The target was an XRE family transcriptional regulator from Streptomyces: MRPKYPKHRLVSPDLLKLLMKRTGTGREVSVRDLADIVGVPHQTIGHLTAGTRIDVDGGLAHRIAAAIGVDDAILWIPVQRAGLMLLGAAADDRTTADPQATVA

The starting binder was a nanobody, numbered sequentially along its chain: QVQLVESGGGLVQAGGTLKLSCAASGSTSGIVVMAWYRQAPGKQRELVASIILDEIIRYADSVKGRFTISKDNAENTLYLRMNSLKPEDTAVYYCKAISISGRRMYDYWGQGTQVTVSS

Backbone model:
Amino acid sequence: MRPKYPKHRLVSPDLLKLLMKRTGTGREVSVRDLADIVGVPHQTIGHLTAGTRIDVDGGLAHRIAAAIGVDDAILWIPVQRAGLMLLGAAADDRTTADPQATVA
Amino acid sequence: QVQLVESGGGLVQAGGTLKLSCAASGSTSGIVVMAWYRQAPGKQRELVASIILDEIIRYADSVKGRFTISKDNAENTLYLRMNSLKPEDTAVYYCKAISISGRRMYDYWGQGTQVTVSS
């Protein structure tokens, strides 16, 4: 039985794209390349880079961070899936200067 | 190359406030992430707060609402203001930068500054 990983939200599609362009060899790592490395369909990575579907399970989040060469916490924030969003929105985890706490 | 020098640590009573500074120097134009990590004795180093692309701020759950990260781009200095300190915040605090230079990402770490919170 797989442990319950909370979903992880990509903190910045822009950071991911930037790091894909400048990984280890100075060569771009395409959407197809990253998808192949981490074992998912290419549209999964495409959604991440486009910012259209940015929540993934923690296992995939870890594999992407490892492939890029950064700690999980640089690219991902754990997002508790709640059917009830009354205490806060996970979408507010991405703030520019607001220290206000968000429910994770 | 990037050099990071932390300051501002010390001994403080629970409920107190400290402000940490991290001065970055050298080839700083490639920095894309700056962050604070901490490590308590016998524990793994953990992310406390980060600024990504000078835009996106993130905090660990344990410090949300109590700590504030900020950066002065003119001085290339990262700050961590820590309010309502608890004994469990006791750790060595490290500044980290991720830089992109030419072909590679590089991690740079400061030497750390000790924060001790007494009850």

The site centred on the target's helical residues L15, L18, L19 and I74, flanked by loops carrying V11, R22 to G26 and G69 to D71. All structures and changes in binding were predicted, not measured. Each trial edited the best binder so far, called the reference.

## Trial 1: V32F and E55Q

V32 in CDR1 rested against target L15 and L18, while E55 in CDR2 had no steady contact. The edits made predicted binding far worse, leaving no reliable pose. Phenylalanine may have been too bulky, though neither edit was tested alone.

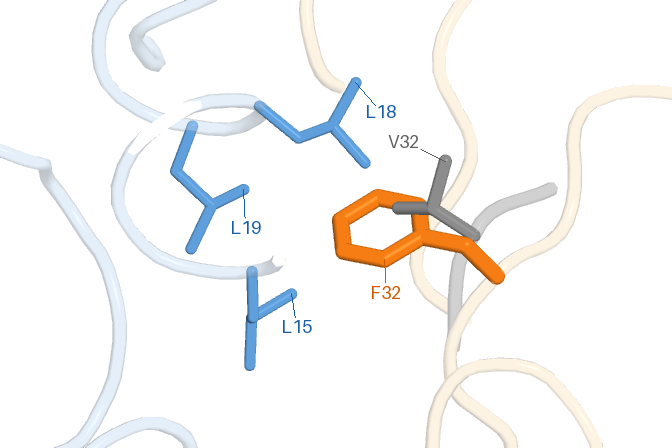
V32F beside target L15, L18 and L19, with the old side chain gray, the new one orange and target residues blue. Only one of the repeated predictions is pictured each time, with dashes for its possible hydrogen bonds; only those that persist from model to model count as bonds in the text.

## Trial 2: I57V and I98A

I57 in CDR2 had no lasting contact, and I98 in CDR3 touched target I74. The pair greatly impaired predicted binding, and the binder could not be placed confidently. Alanine may have left a hydrophobic gap, but I57V could also have contributed.

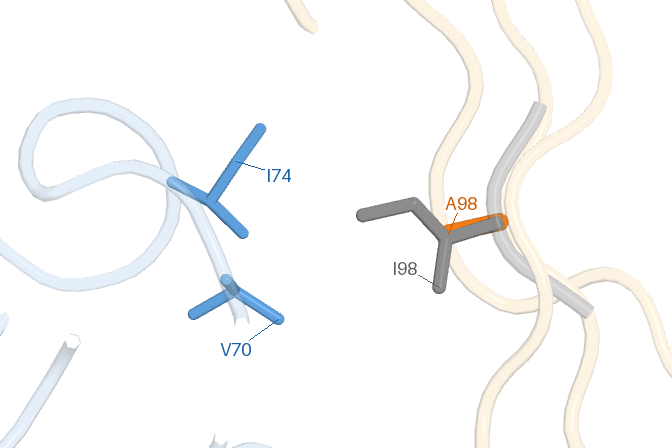
I98A, laid onto the reference pose, near target V70 and I74.

## Trial 3: R58V and I100L

R58 in CDR2 hydrogen-bonded to the backbone of target A73 and touched I77. I100 in CDR3 met target L18, L19 and R22. The predicted effect was a large improvement, and this became the reference.

The pose shifted, with V58 meeting target V11 and L100 keeping L18 and R22. A compact hydrophobe may have suited position 58 better than a long, charged side chain, but the credit belonged to the pair.

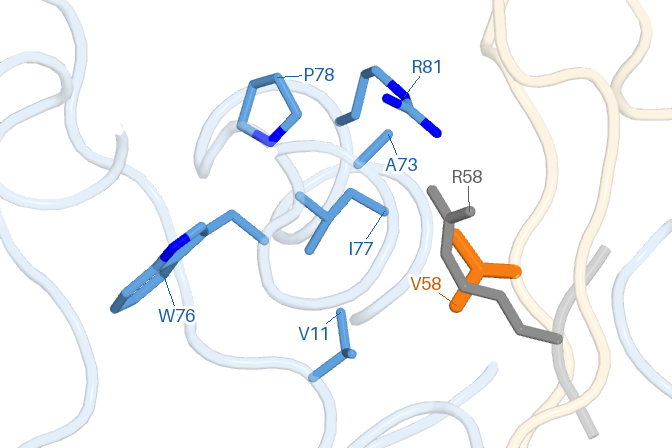
R58V among target V11, A73 and I77.

## Trial 4: V33Y and I52L

V33 in CDR1 sat against target L15 and I74, and I52 in CDR2 against V11 and L15. These edits appeared to compromise predicted binding severely, with no dependable pose. Tyrosine's bulk or leucine's different branching could have disturbed the fit around target L15.

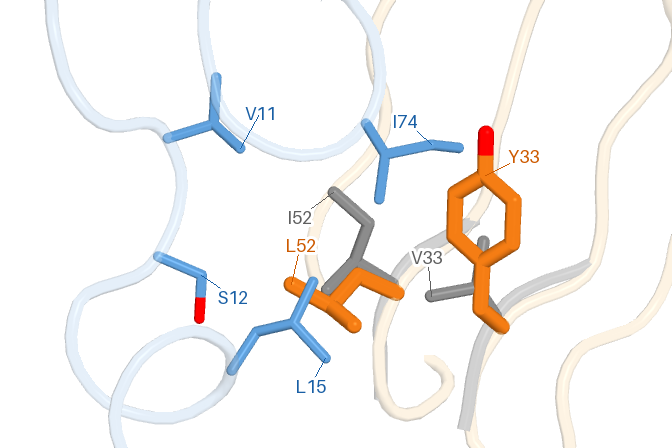
V33Y and I52L, laid onto the reference pose, near target V11, L15 and I74.

## Trial 5: V33K

Lysine alone replaced the valine touching target L15 and I74. The consequence was a large loss in predicted binding, and the pose became uncertain. A long, charged side chain was probably a poor match for these hydrophobic neighbours.

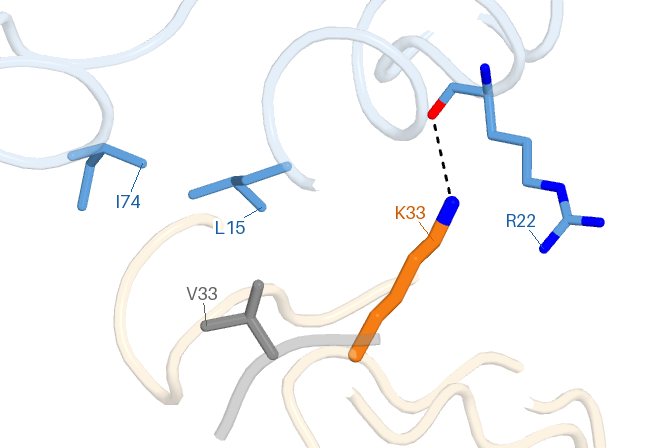
V33K near target L15, R22 and I74.

## Trial 6: V33N and L100N

Asparagine replaced both V33, beside target L15 and I74, and L100, beside target L18 and R22. This made modelled binding far worse, with no trustworthy placement. Asparagine is fairly small, so polarity seemed a likelier problem than bulk, at either position or both.

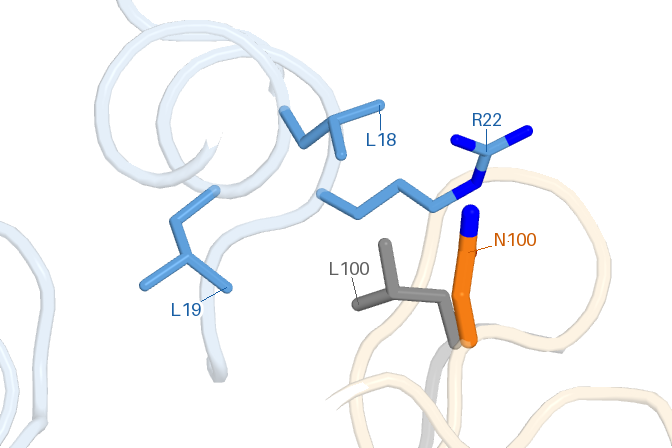
L100N, laid onto the reference pose, near target L18, L19 and R22.

## Trial 7: I98L and D107H

I98 touched target I74, while D107, also in CDR3, had no steady partner. Together the edits improved predicted binding, and both were carried forward.

L98 now met target L19 and V70, and H107 hydrogen-bonded to the backbone of target G69. The binder's L100 also reached target L19, and its K64 touched target Q100. Repacking and the new hydrogen bond could both have helped.

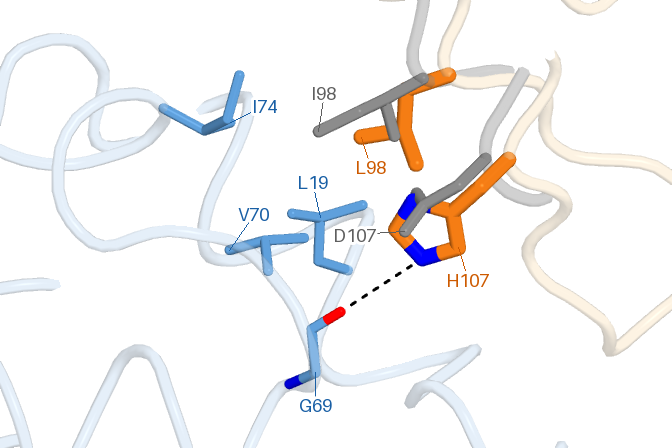
I98L and D107H near target L19, G69, V70 and I74.

## Trial 8: L100I and M105I

L100 contacted target L18, L19 and R22, while M105 in CDR3 lay across target T23, G24, G69 and V70. The computed effect on binding was a reduction.

In a shifted pose, I100 kept the same partners, but I105 touched target L19, R22 and T23. Shorter, branched isoleucine may have failed to bridge the two target loops as methionine had, though L100I could have shared the blame.

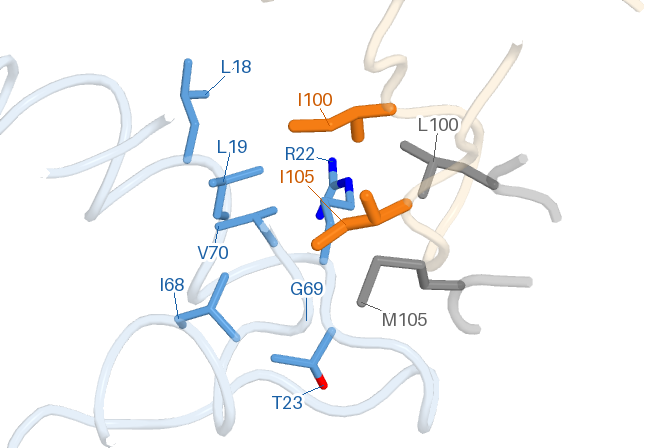
L100I and M105I near target L18, L19, R22, T23, G69 and V70.

## Trial 9: L53F and R104Y

L53 in CDR2 leaned on target D14, L15 and L18, and R104 in CDR3 only grazed target R22 and G26. The pair appeared neutral for predicted binding and was not kept.

F53 retained leucine's partners, and Y104 settled against target T25 and G26. The binder's V32 lost target L15 and its I56 lost target S12, so gains and losses may have cancelled.

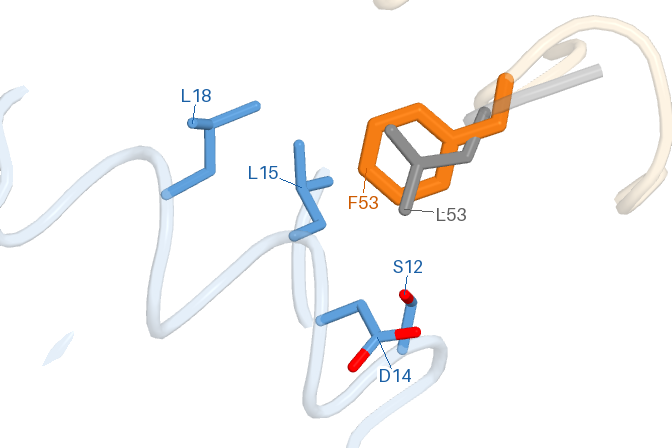
L53F beside target D14, L15 and L18.

## Trial 10: H107N

H107 held a hydrogen bond to the backbone of target G69. Replacing it with asparagine brought a loss in predicted binding.

N107 found no steady partner, the pose moved, and the binder's L98 and K64 lost target V70 and Q100, respectively. This single edit suggested that histidine helped seat CDR3 in this reference.

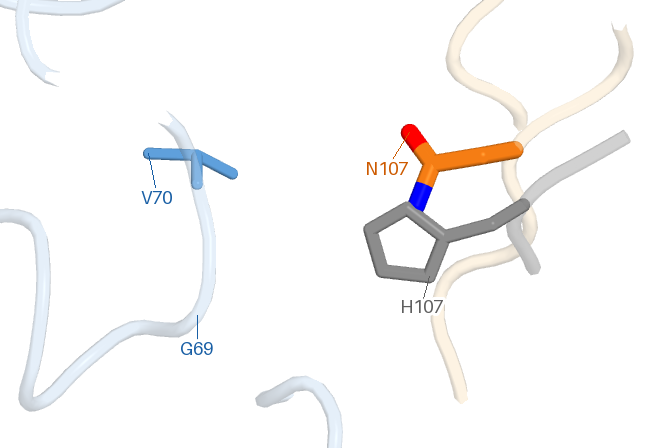
H107N beside target G69 and V70.

## Trial 11: V33R and R104H

V33 contacted target L15 and I74, while R104 brushed target R22 and G26. The edits made predicted binding far worse and left the pose unresolved. R104H was not isolated, but arginine at 33 probably posed the same problem as lysine.

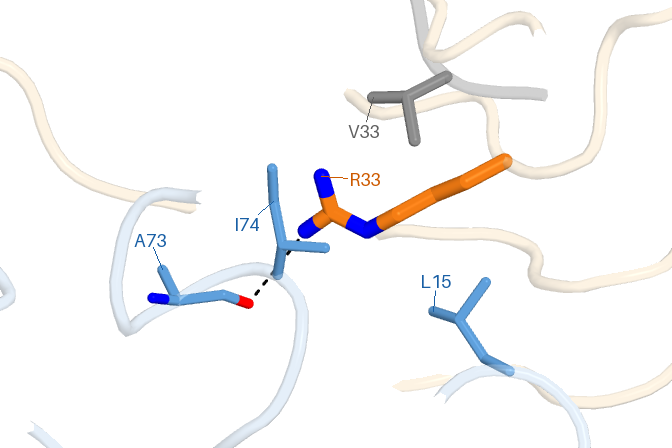
V33R near target L15, A73 and I74.

## Trial 12: M105H

M105 spanned target T23, G24, G69 and V70. Histidine here improved predicted binding, giving a new reference.

H105 kept those neighbours and added target L19 and I68. It hydrogen-bonded to the backbone of target R22, G24 and G69, while its own backbone paired with that of R22 and T23. As the pose shifted, the binder's K96 gained a salt bridge to target D71 and its R104 settled on G26, though L100 and K64 lost target L19 and Q100. The ring probably helped by filling space while offering hydrogen bonds that methionine's side chain could not.

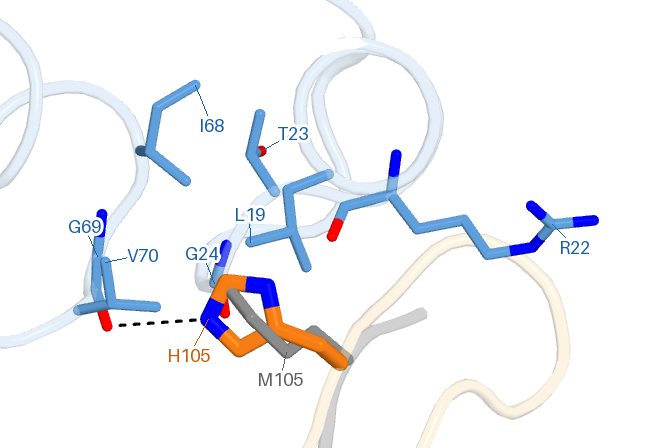
M105H among target L19, R22 to G24 and I68 to V70.

## Trial 13: E55D and L100S

E55 skimmed target T102, and L100 lay against target L18 and R22. The modelled effect was weaker binding.

The pose moved, D55 had no stable contact, and S100 only brushed target L18, although the binder's V32 gained contact with that residue. Losing leucine's hydrophobic surface was the likelier cause.

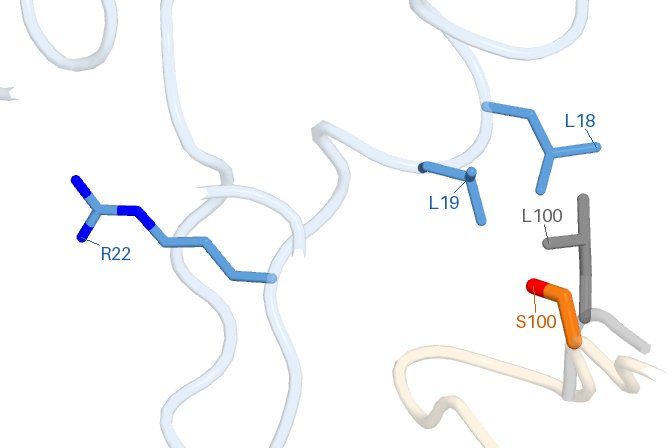
L100S near target L18, L19 and R22.

## Trial 14: L53V and R104Y

L53 touched target D14, L15 and L18. R104 now hydrogen-bonded to the backbone of target G24 and lay along T25 and G26. The pair appeared to compromise predicted binding greatly.

In the shifted pose, V53 lost steady contact, and Y104 kept target T25 and G26 without the hydrogen bond. The binder's H105 lost target V70 and its backbone pairing with R22. Valine may have been too short, but R104Y could also have cost more than in trial 9, since arginine had become more engaged.

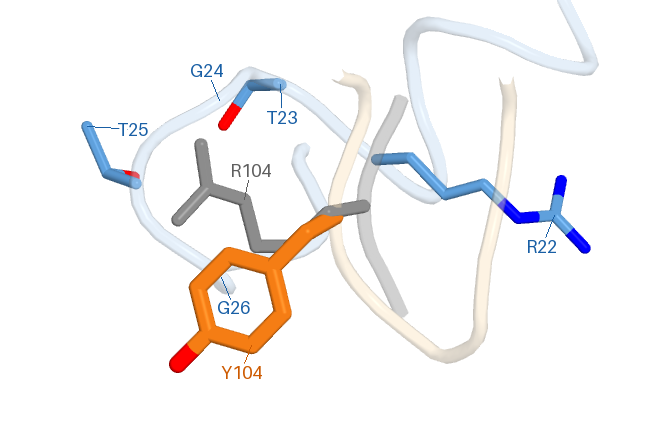
R104Y beside target G24, T25 and G26.

## Trial 15: E55R and H107D

E55 grazed target T102, while H107 bonded to the backbone of target G69 and touched V70. The edits made little difference to predicted binding and were not kept.

R55 formed a salt bridge with target D14, whereas D107 had no steady partner. The pose shifted, and the binder's Y37 and R104 lost packing against target D71 and G26, respectively. The salt bridge may have offset losing histidine.

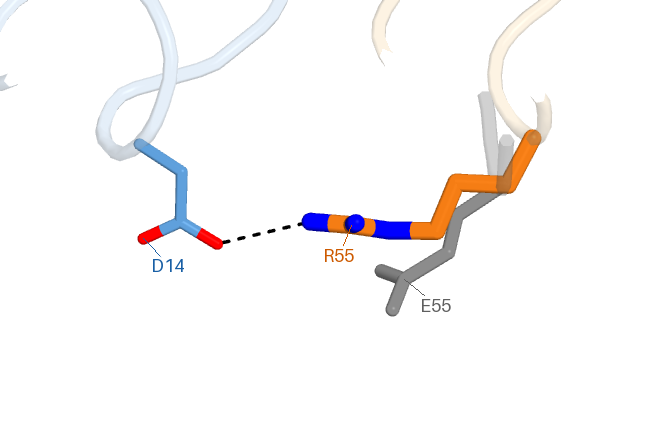
E55R beside target D14.

## Trial 16: E55M and I56H

E55 lightly touched target T102, and I56 in CDR2 rested on target S12. The pair left predicted binding about the same, so the reference stayed.

M55 made no lasting contact, and H56 met target V11 in a shifted pose. This edge of the interface seemed tolerant.

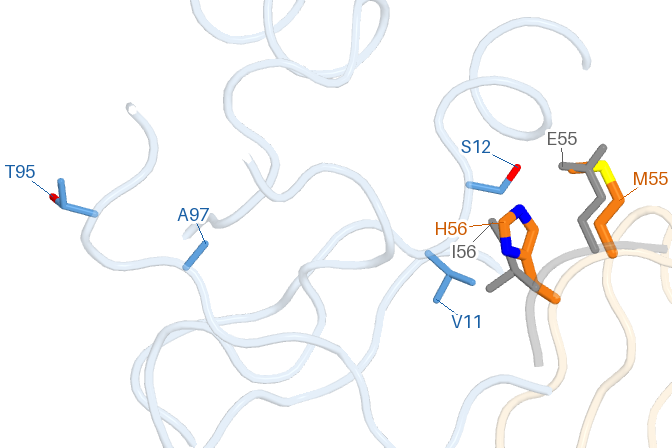
E55M and I56H near target V11, S12, T95 and A97.

## What this target wants

The best design came from trial 12 and carried R58V, I98L, I100L, M105H and D107H. It had a confidently modelled interface and far better predicted binding than the start: QVQLVESGGGLVQAGGTLKLSCAASGSTSGIVVMAWYRQAPGKQRELVASIILDEIIVYADSVKGRFTISKDNAENTLYLRMNSLKPEDTAVYYCKALSLSGRRHYHYWGQGTQVTVSS

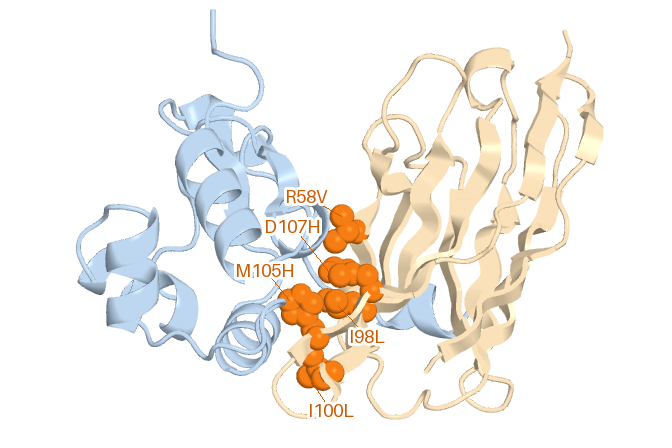
The final complex, with the target pale blue, the binder pale orange and side chains that differ from the start as orange spheres.

The predictions favored a close-fitting hydrophobic centre, with the binder's V32, V33, I52 and L53 around target L15, its V58 against target V11 and I77, and its L98 and L100 along target L18, L19 and V70. Several of these preferences rested on paired edits.

Beside that centre, they favored hydrogen bonds to the target's loop backbone. Histidine at binder position 105 had the most direct support, followed by histidine at 107. The binder's G102 and R104 also bonded to target backbone, while its Y37 and K96 engaged target D71.

The predictions argued against bulky, polar or charged replacements for V33, since every variant containing one fared far worse. Shrinking binder positions 53 or 98, or making 100 polar, also looked risky. Positions 55 and 56 appeared to offer more freedom.